Shaping a minibinder against an archaeal PUA-like domain

Our starting design is a 63-residue minibinder that rests a loop, some strands and two helices against its target, the RNA-binding PUA-like domain-containing protein of rRNA small subunit methyltransferase F from Candidatus Korarchaeum cryptofilum. Every structure and outcome here is predicted by a model, and none is measured.

The target reads: MKEFLEWVKDWFGSEISGVELFPSGKDKIRACSPEAKVEISNVFLRGVYVAKRAPYGFIISIEGSFIIGRSAKRHLVDLSESDFRRWMRGDYIELKLPEKGVYIVRYGEVFAGSGYYDGRVLRNLIPKVRTLEREG

The starting binder reads: MENLDYQIDFLKKKDGEVIAVFRFSDGSKKKFRFSSIEEFREFRKKYLGFDSPNLDKILEFLE

Near the binder's N-terminus, D5 forms salt bridges with the target's K28 and R30. Further along, binder F50 nestles among target V19, V48, E63 and I67. The binder's second helix then runs past target F66, V110 and F111, ending with its F61 against target F84 and Y107.

We begin with I8→K + L11→Y. Binder I8 makes a backbone hydrogen bond to target R130, while L11 only grazes target T131 to E133. Predicted affinity, with the starting design as reference, is maintained. The binder shifts, K8 brushes target P127 and K128, and Y11 finds no lasting partner, so neither side chain seems to matter much here. The starting design remains the running best.

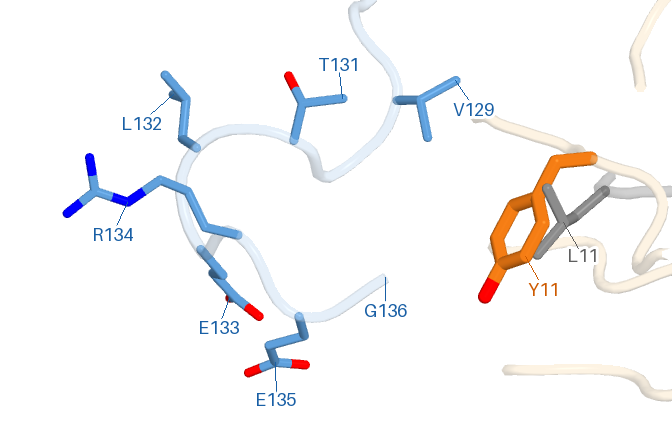
L11→Y near target T131, L132 and E133, with the old side chain gray, the new one orange and target residues blue. Throughout, dashed lines are the polar contacts of just the one model drawn; the text follows the consensus of the predictions, so the two can differ.

Next comes Y6→L + F32→V + L62→R. Binder Y6 lies against target R30, L45 and R46 and hydrogen-bonds to R30 and G47. F32 touches target I40, and L62 touches target L132. Once these swaps are made, the binder is expected to grip more loosely than the running best. The model cannot place it reliably. Smaller side chains and a charge beside a leucine could all erode hydrophobic contact, but we cannot separate them.

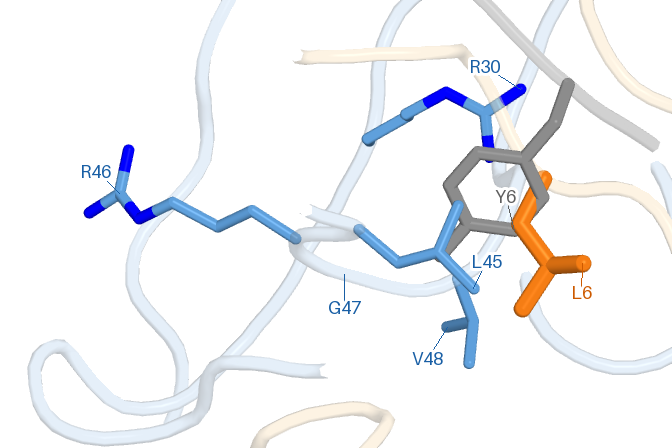
Y6→L near target R30, L45 and R46, with the variant laid onto the earlier pose.

Now take Y6→F + F24→Y + L55→R. Binder Y6 has the contacts we just saw, F24 rests on target L45, and L55 skims target E63. The prediction: a worse binder. Again no trustworthy pose emerges. Removing one hydroxyl, adding another and introducing a charge could each contribute, and we leave all three behind.

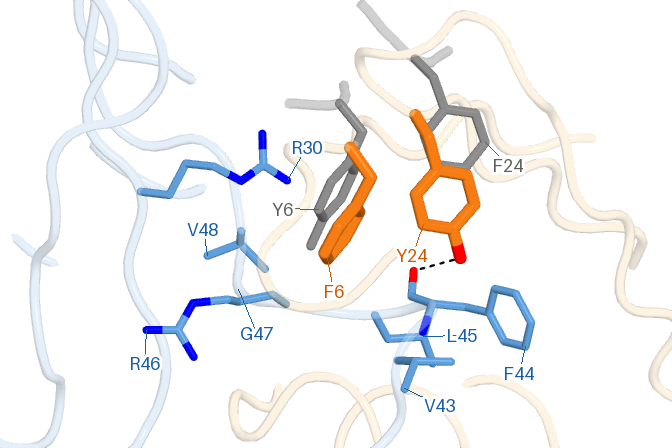
Y6→F and F24→Y near target R30, F44, L45 and G47.

The next step is Y6→D + I8→L + R44→Y. Binder Y6 still sits on target R30, L45 and R46, I8 bonds to target R130 through its backbone, and R44 hardly reaches target E63. Predicted affinity, against the running best, increases greatly. In a shifted pose, D6 forms salt bridges with target K28 and R30 and leans on target Y49. Binder Y44 covers target V48 and hydrogen-bonds to E63, while L8 has no steady contact. Binder F22 and F43 also gain contact with target F44.

An acid suits that basic patch, and tyrosine offers both a ring for the valine and a hydroxyl for the glutamate. These are plausible reasons, though no swap is tested alone. All three carry forward in the new running best.

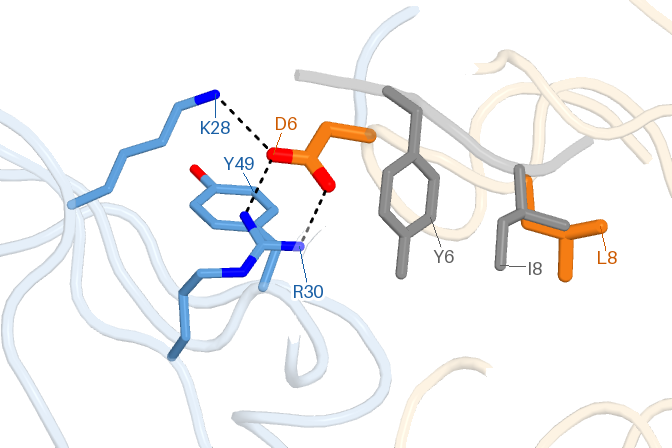
Y6→D and I8→L with target K28, R30 and Y49, the old binder laid onto the new pose.

From there we try D5→V + P53→E. Binder D5 now hydrogen-bonds to the backbone of target Y49, and P53 rests on target F66. With these swaps, the binder is predicted to hold far more loosely than the running best. The pose moves, and V5 touches target F44 and bonds through its backbone to R30. E53 still meets F66. Valine's side chain cannot hydrogen-bond, so losing the link to Y49 may be the trouble.

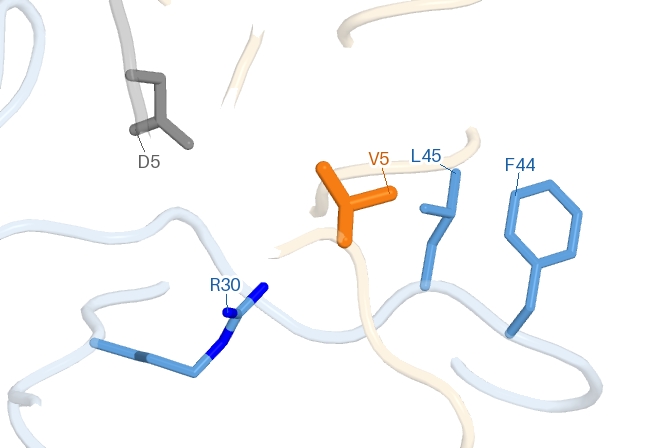
D5→V near target R30, F44 and L45, the old binder laid onto the new pose.

Consider D5→V + Q7→L + I37→L. Besides D5's bond to target Y49, this involves Q7, which lies on target L45 and hydrogen-bonds to the backbone of L45 and G47. Binder I37 has no regular partner. The computed result: a worse binder. V5 again bonds to target R30, L7 moves to target P127, and L37 stays out of contact. Binder F22, F24 and F43 come away from target V43 and F44, suggesting that the polar loop helps position these rings.

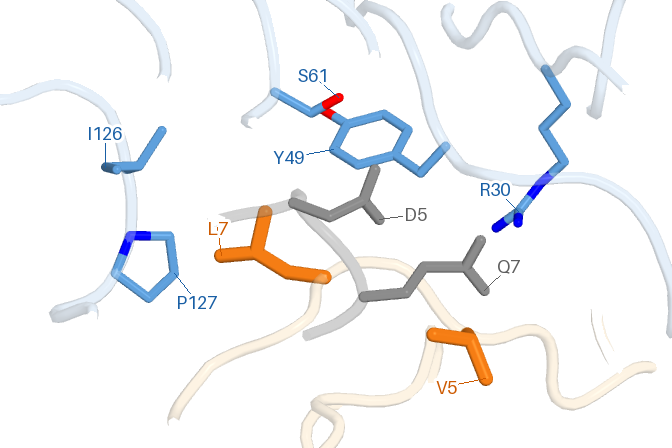
Q7→L and D5→V with target R30, Y49 and P127, the old binder laid onto the new pose.

Then we have D5→V + Q7→L alone, replacing the same residues that bond to the target's backbone. Modelled affinity, relative to the running best, decreases. V5 bonds to target R30, L7 touches nothing consistently, and the same aromatic contacts disappear. So the loop swaps are enough to do the damage without I37→L.

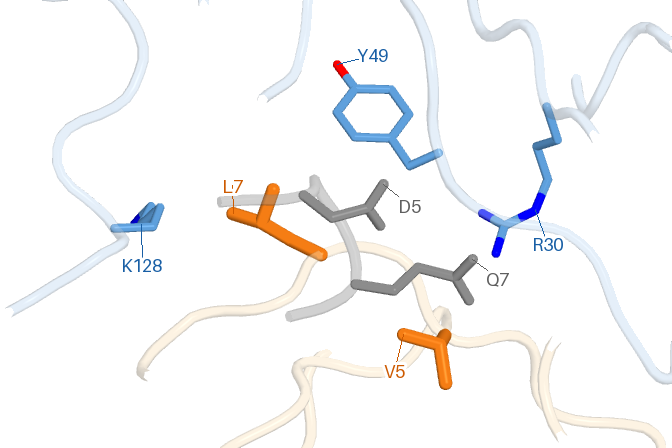
D5→V and Q7→L with target R30, Y49 and K128, the old binder laid onto the new pose.

We turn to Y44→W + P53→L + L55→N. Binder Y44 contacts target V48 and E63, P53 sits on target F66, and L55 grazes E63. After these swaps, the expected grip is much looser than that of the running best. W44 keeps the packing but loses the hydrogen bond to E63. L53 leaves F66, and N55 only brushes target E63 and R130. The shift also breaks binder D6's salt bridge with target R30. Tyrosine's hydroxyl may matter, though the other swaps could share the blame.

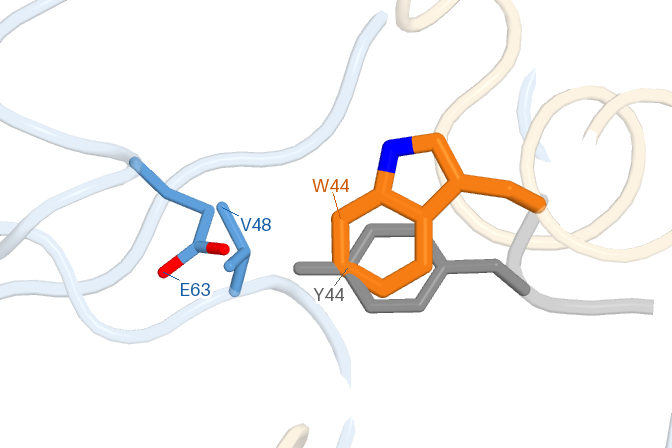
Y44→W beside target V48 and E63.

Next is S52→N + I58→L. Binder S52 hydrogen-bonds to target E63, and I58 presses on target V110. The forecast: a much worse binder. No dependable pose is found. Asparagine may crowd the serine's place, or leucine's different branching may fit V110 poorly, but we have no contacts to decide between them.

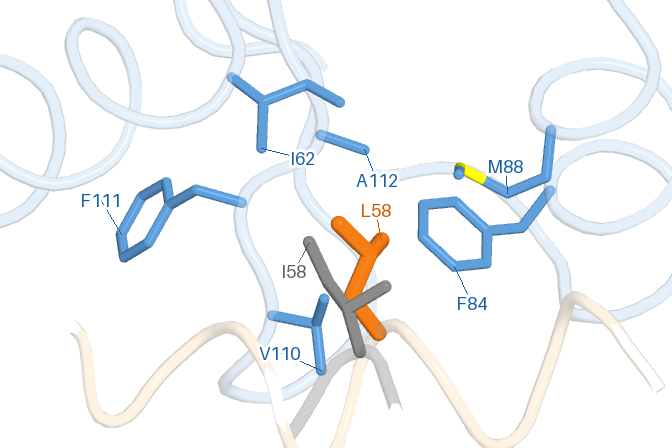
I58→L near target I62, V110 and F111.

Now for Q7→N + D9→K + F24→Y. Binder Q7 bonds to the backbone of target L45 and G47, D9 has no steady contact, and F24 covers target V43 and F44. Predicted affinity falls below that of the running best. N7 still touches L45 but loses the hydrogen bonds, perhaps because it is shorter. K9 finds no partner, and Y24 slides to target N42 and V43. New hydrogen bonds form elsewhere, but binder F22 and F43 lose target F44.

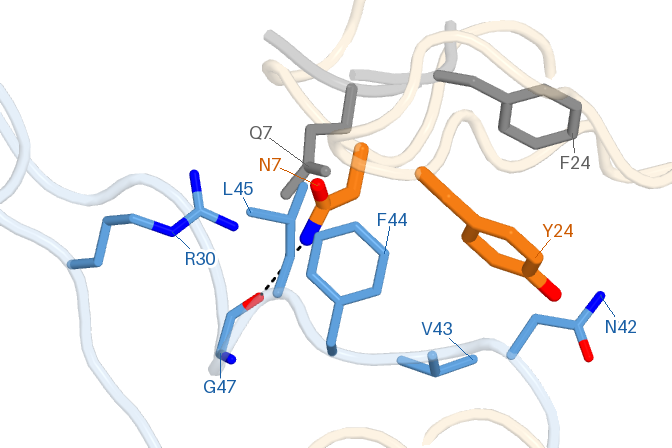
Q7→N and F24→Y near target N42, V43, F44, L45 and G47.

The following step is Q7→Y + Y47→Q. Binder Q7 holds the target's backbone as before, and Y47 lies against target E39 and F44. So changed, the binder should, by the model, hold more loosely than the running best. Y7 makes no lasting contact, while Q47 hydrogen-bonds to E39 and still touches F44. That new bond apparently cannot repay the loss of glutamine's bonds at 7 and the ring at 47.

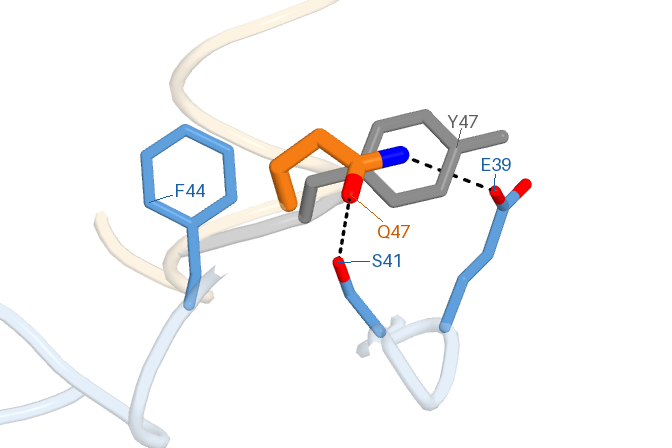
Y47→Q beside target E39, S41 and F44.

Take D5→I + F22→Y, where binder D5 bonds to target Y49 and F22 rests on target F44. The prediction: a far worse binder. I5, like valine, makes a backbone bond to target R30, and Y22 loses its contact. As the binder shifts, its Y44 lets go of target V48 and E63. A hydrophobic residue at 5, a hydroxyl at 22, or both may unsettle the fit.

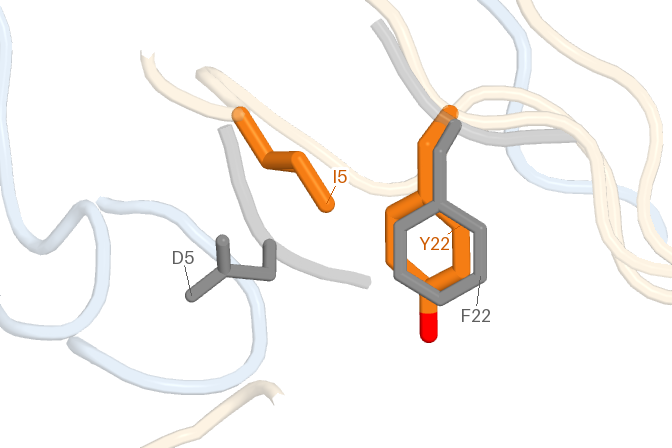
D5→I and F22→Y, the old binder laid onto the new pose, with no target residue near enough to draw.

We move to E2→Q + G49→A. Binder E2 skims target P127, and G49 makes a backbone-to-backbone hydrogen bond with target S33. Computed affinity, compared with the running best, decreases. Q2 has no steady contact. A49 keeps the S33 bond, yet the pose moves and binder F22, F24 and F43 leave target V43 and F44. Perhaps this loop needs glycine's small size or backbone freedom.

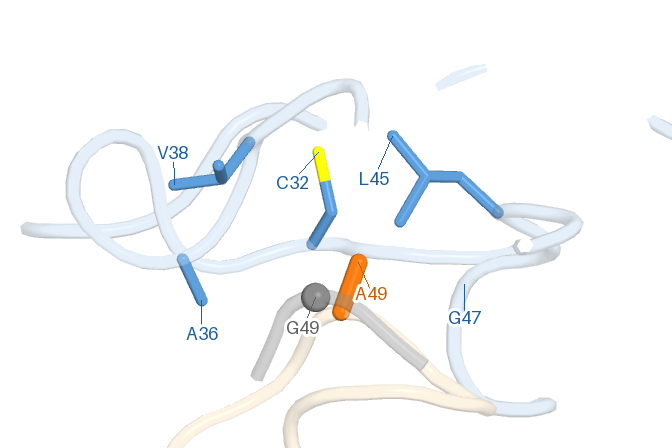
G49→A near target C32, A36, V38 and G47.

Then comes F22→V + R23→Y. Binder F22 touches target F44, whereas R23 has no regular partner. With both swaps in place, the predicted grip is far looser than that of the running best. The model settles on no convincing pose. Valine may be too short to reach F44 or support the binder's own core, though Y23 could also contribute.

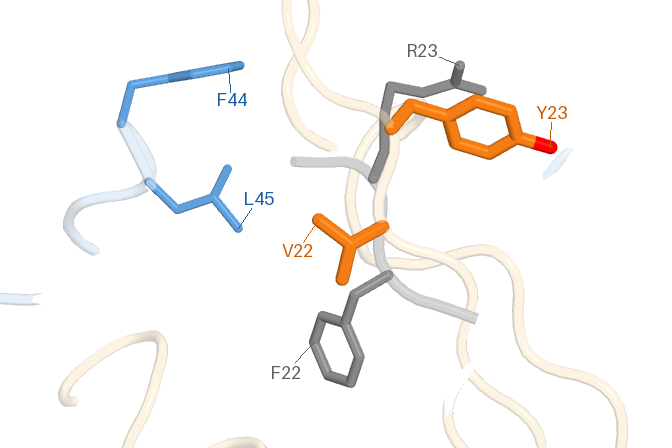
R23→Y and F22→V near target F44 and L45.

Now consider E2→K + Y47→G + F50→I. Binder E2 grazes target P127, Y47 covers target E39 and F44, and F50 sits among target V19, C32, V48, E63, F66 and I67. The modelled outcome: a much worse binder. K2 and G47 make no steady contact, and I50 retains only C32 and V48. Removing both rings probably leaves hydrophobic surface unfilled, and glycine may also weaken the helix.

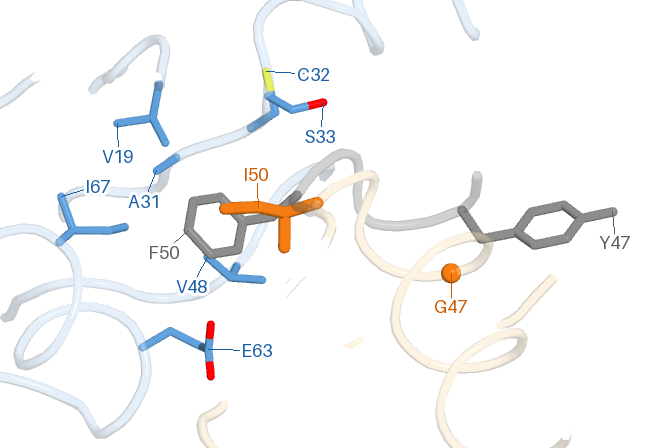
F50→I and Y47→G near target V19, C32, V48, E63 and I67.

We come to S52→A + P53→E. Binder S52 hydrogen-bonds to target E63, and P53 lies on target F66. Predicted affinity, with the running best as reference, increases greatly. A52 only brushes E63, E53 stays on F66, and a few contacts elsewhere are lost, so the contacts do not explain the gain. The pair may favor a better start to the second helix, but neither swap is isolated. Both are kept, and E53's presence here adds to the suspicion that V5 caused the earlier loss when paired with it.

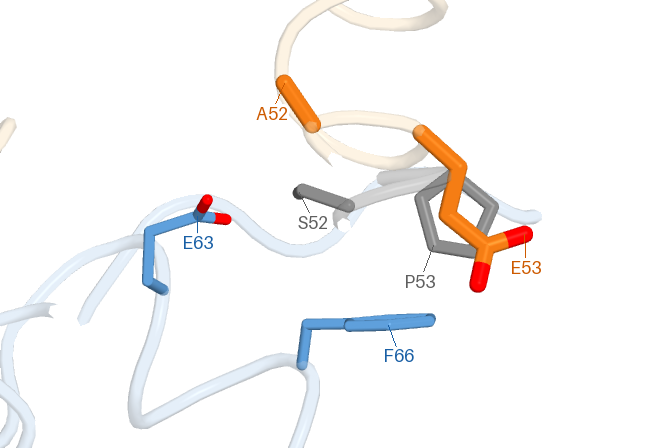
P53→E and S52→A beside target E63 and F66.

That design is the overall best, carrying Y6→D + I8→L + R44→Y + S52→A + P53→E. It is predicted to bind far better than the start, with a confidently modelled interface.

Its sequence is: MENLDDQLDFLKKKDGEVIAVFRFSDGSKKKFRFSSIEEFREFYKKYLGFDAENLDKILEFLE

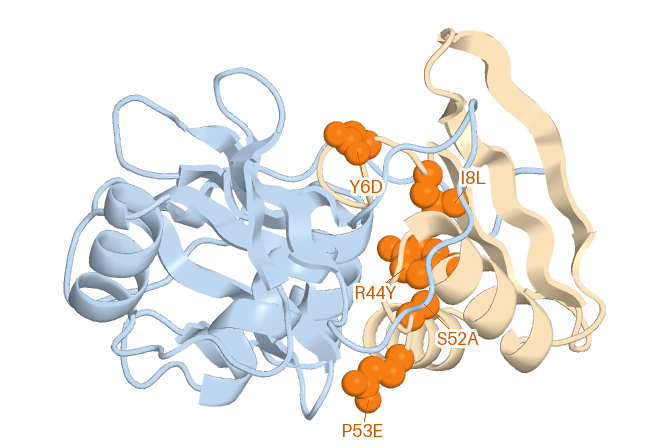
The final complex, with the target pale blue, the binder pale orange and the side chains that differ from the start as orange spheres.

So what does this target want? The predictions favor a polar N-terminal loop, with binder D6 facing target K28 and R30, and D5 and Q7 bonding to the target's backbone. They favor binder rings at F22, F24, F43 and Y47 around target F44, a tyrosine at 44 spanning target V48 and E63, and F50 filling the neighboring hydrophobic site. Small residues at binder 49 and 52, with glutamate at 53, lead into a helix whose N54, K57, I58 and F61 meet target F111, E109, V110 and F84, respectively.

The predictions disfavor hydrophobic residues at binder 5 and 7, shrinking the interface rings, and adding hydroxyls at 22 or 24, though all of that evidence comes from combined swaps. Above all, they favor keeping the aromatic cluster on target F44, which comes apart in many of the designs predicted to bind more weakly.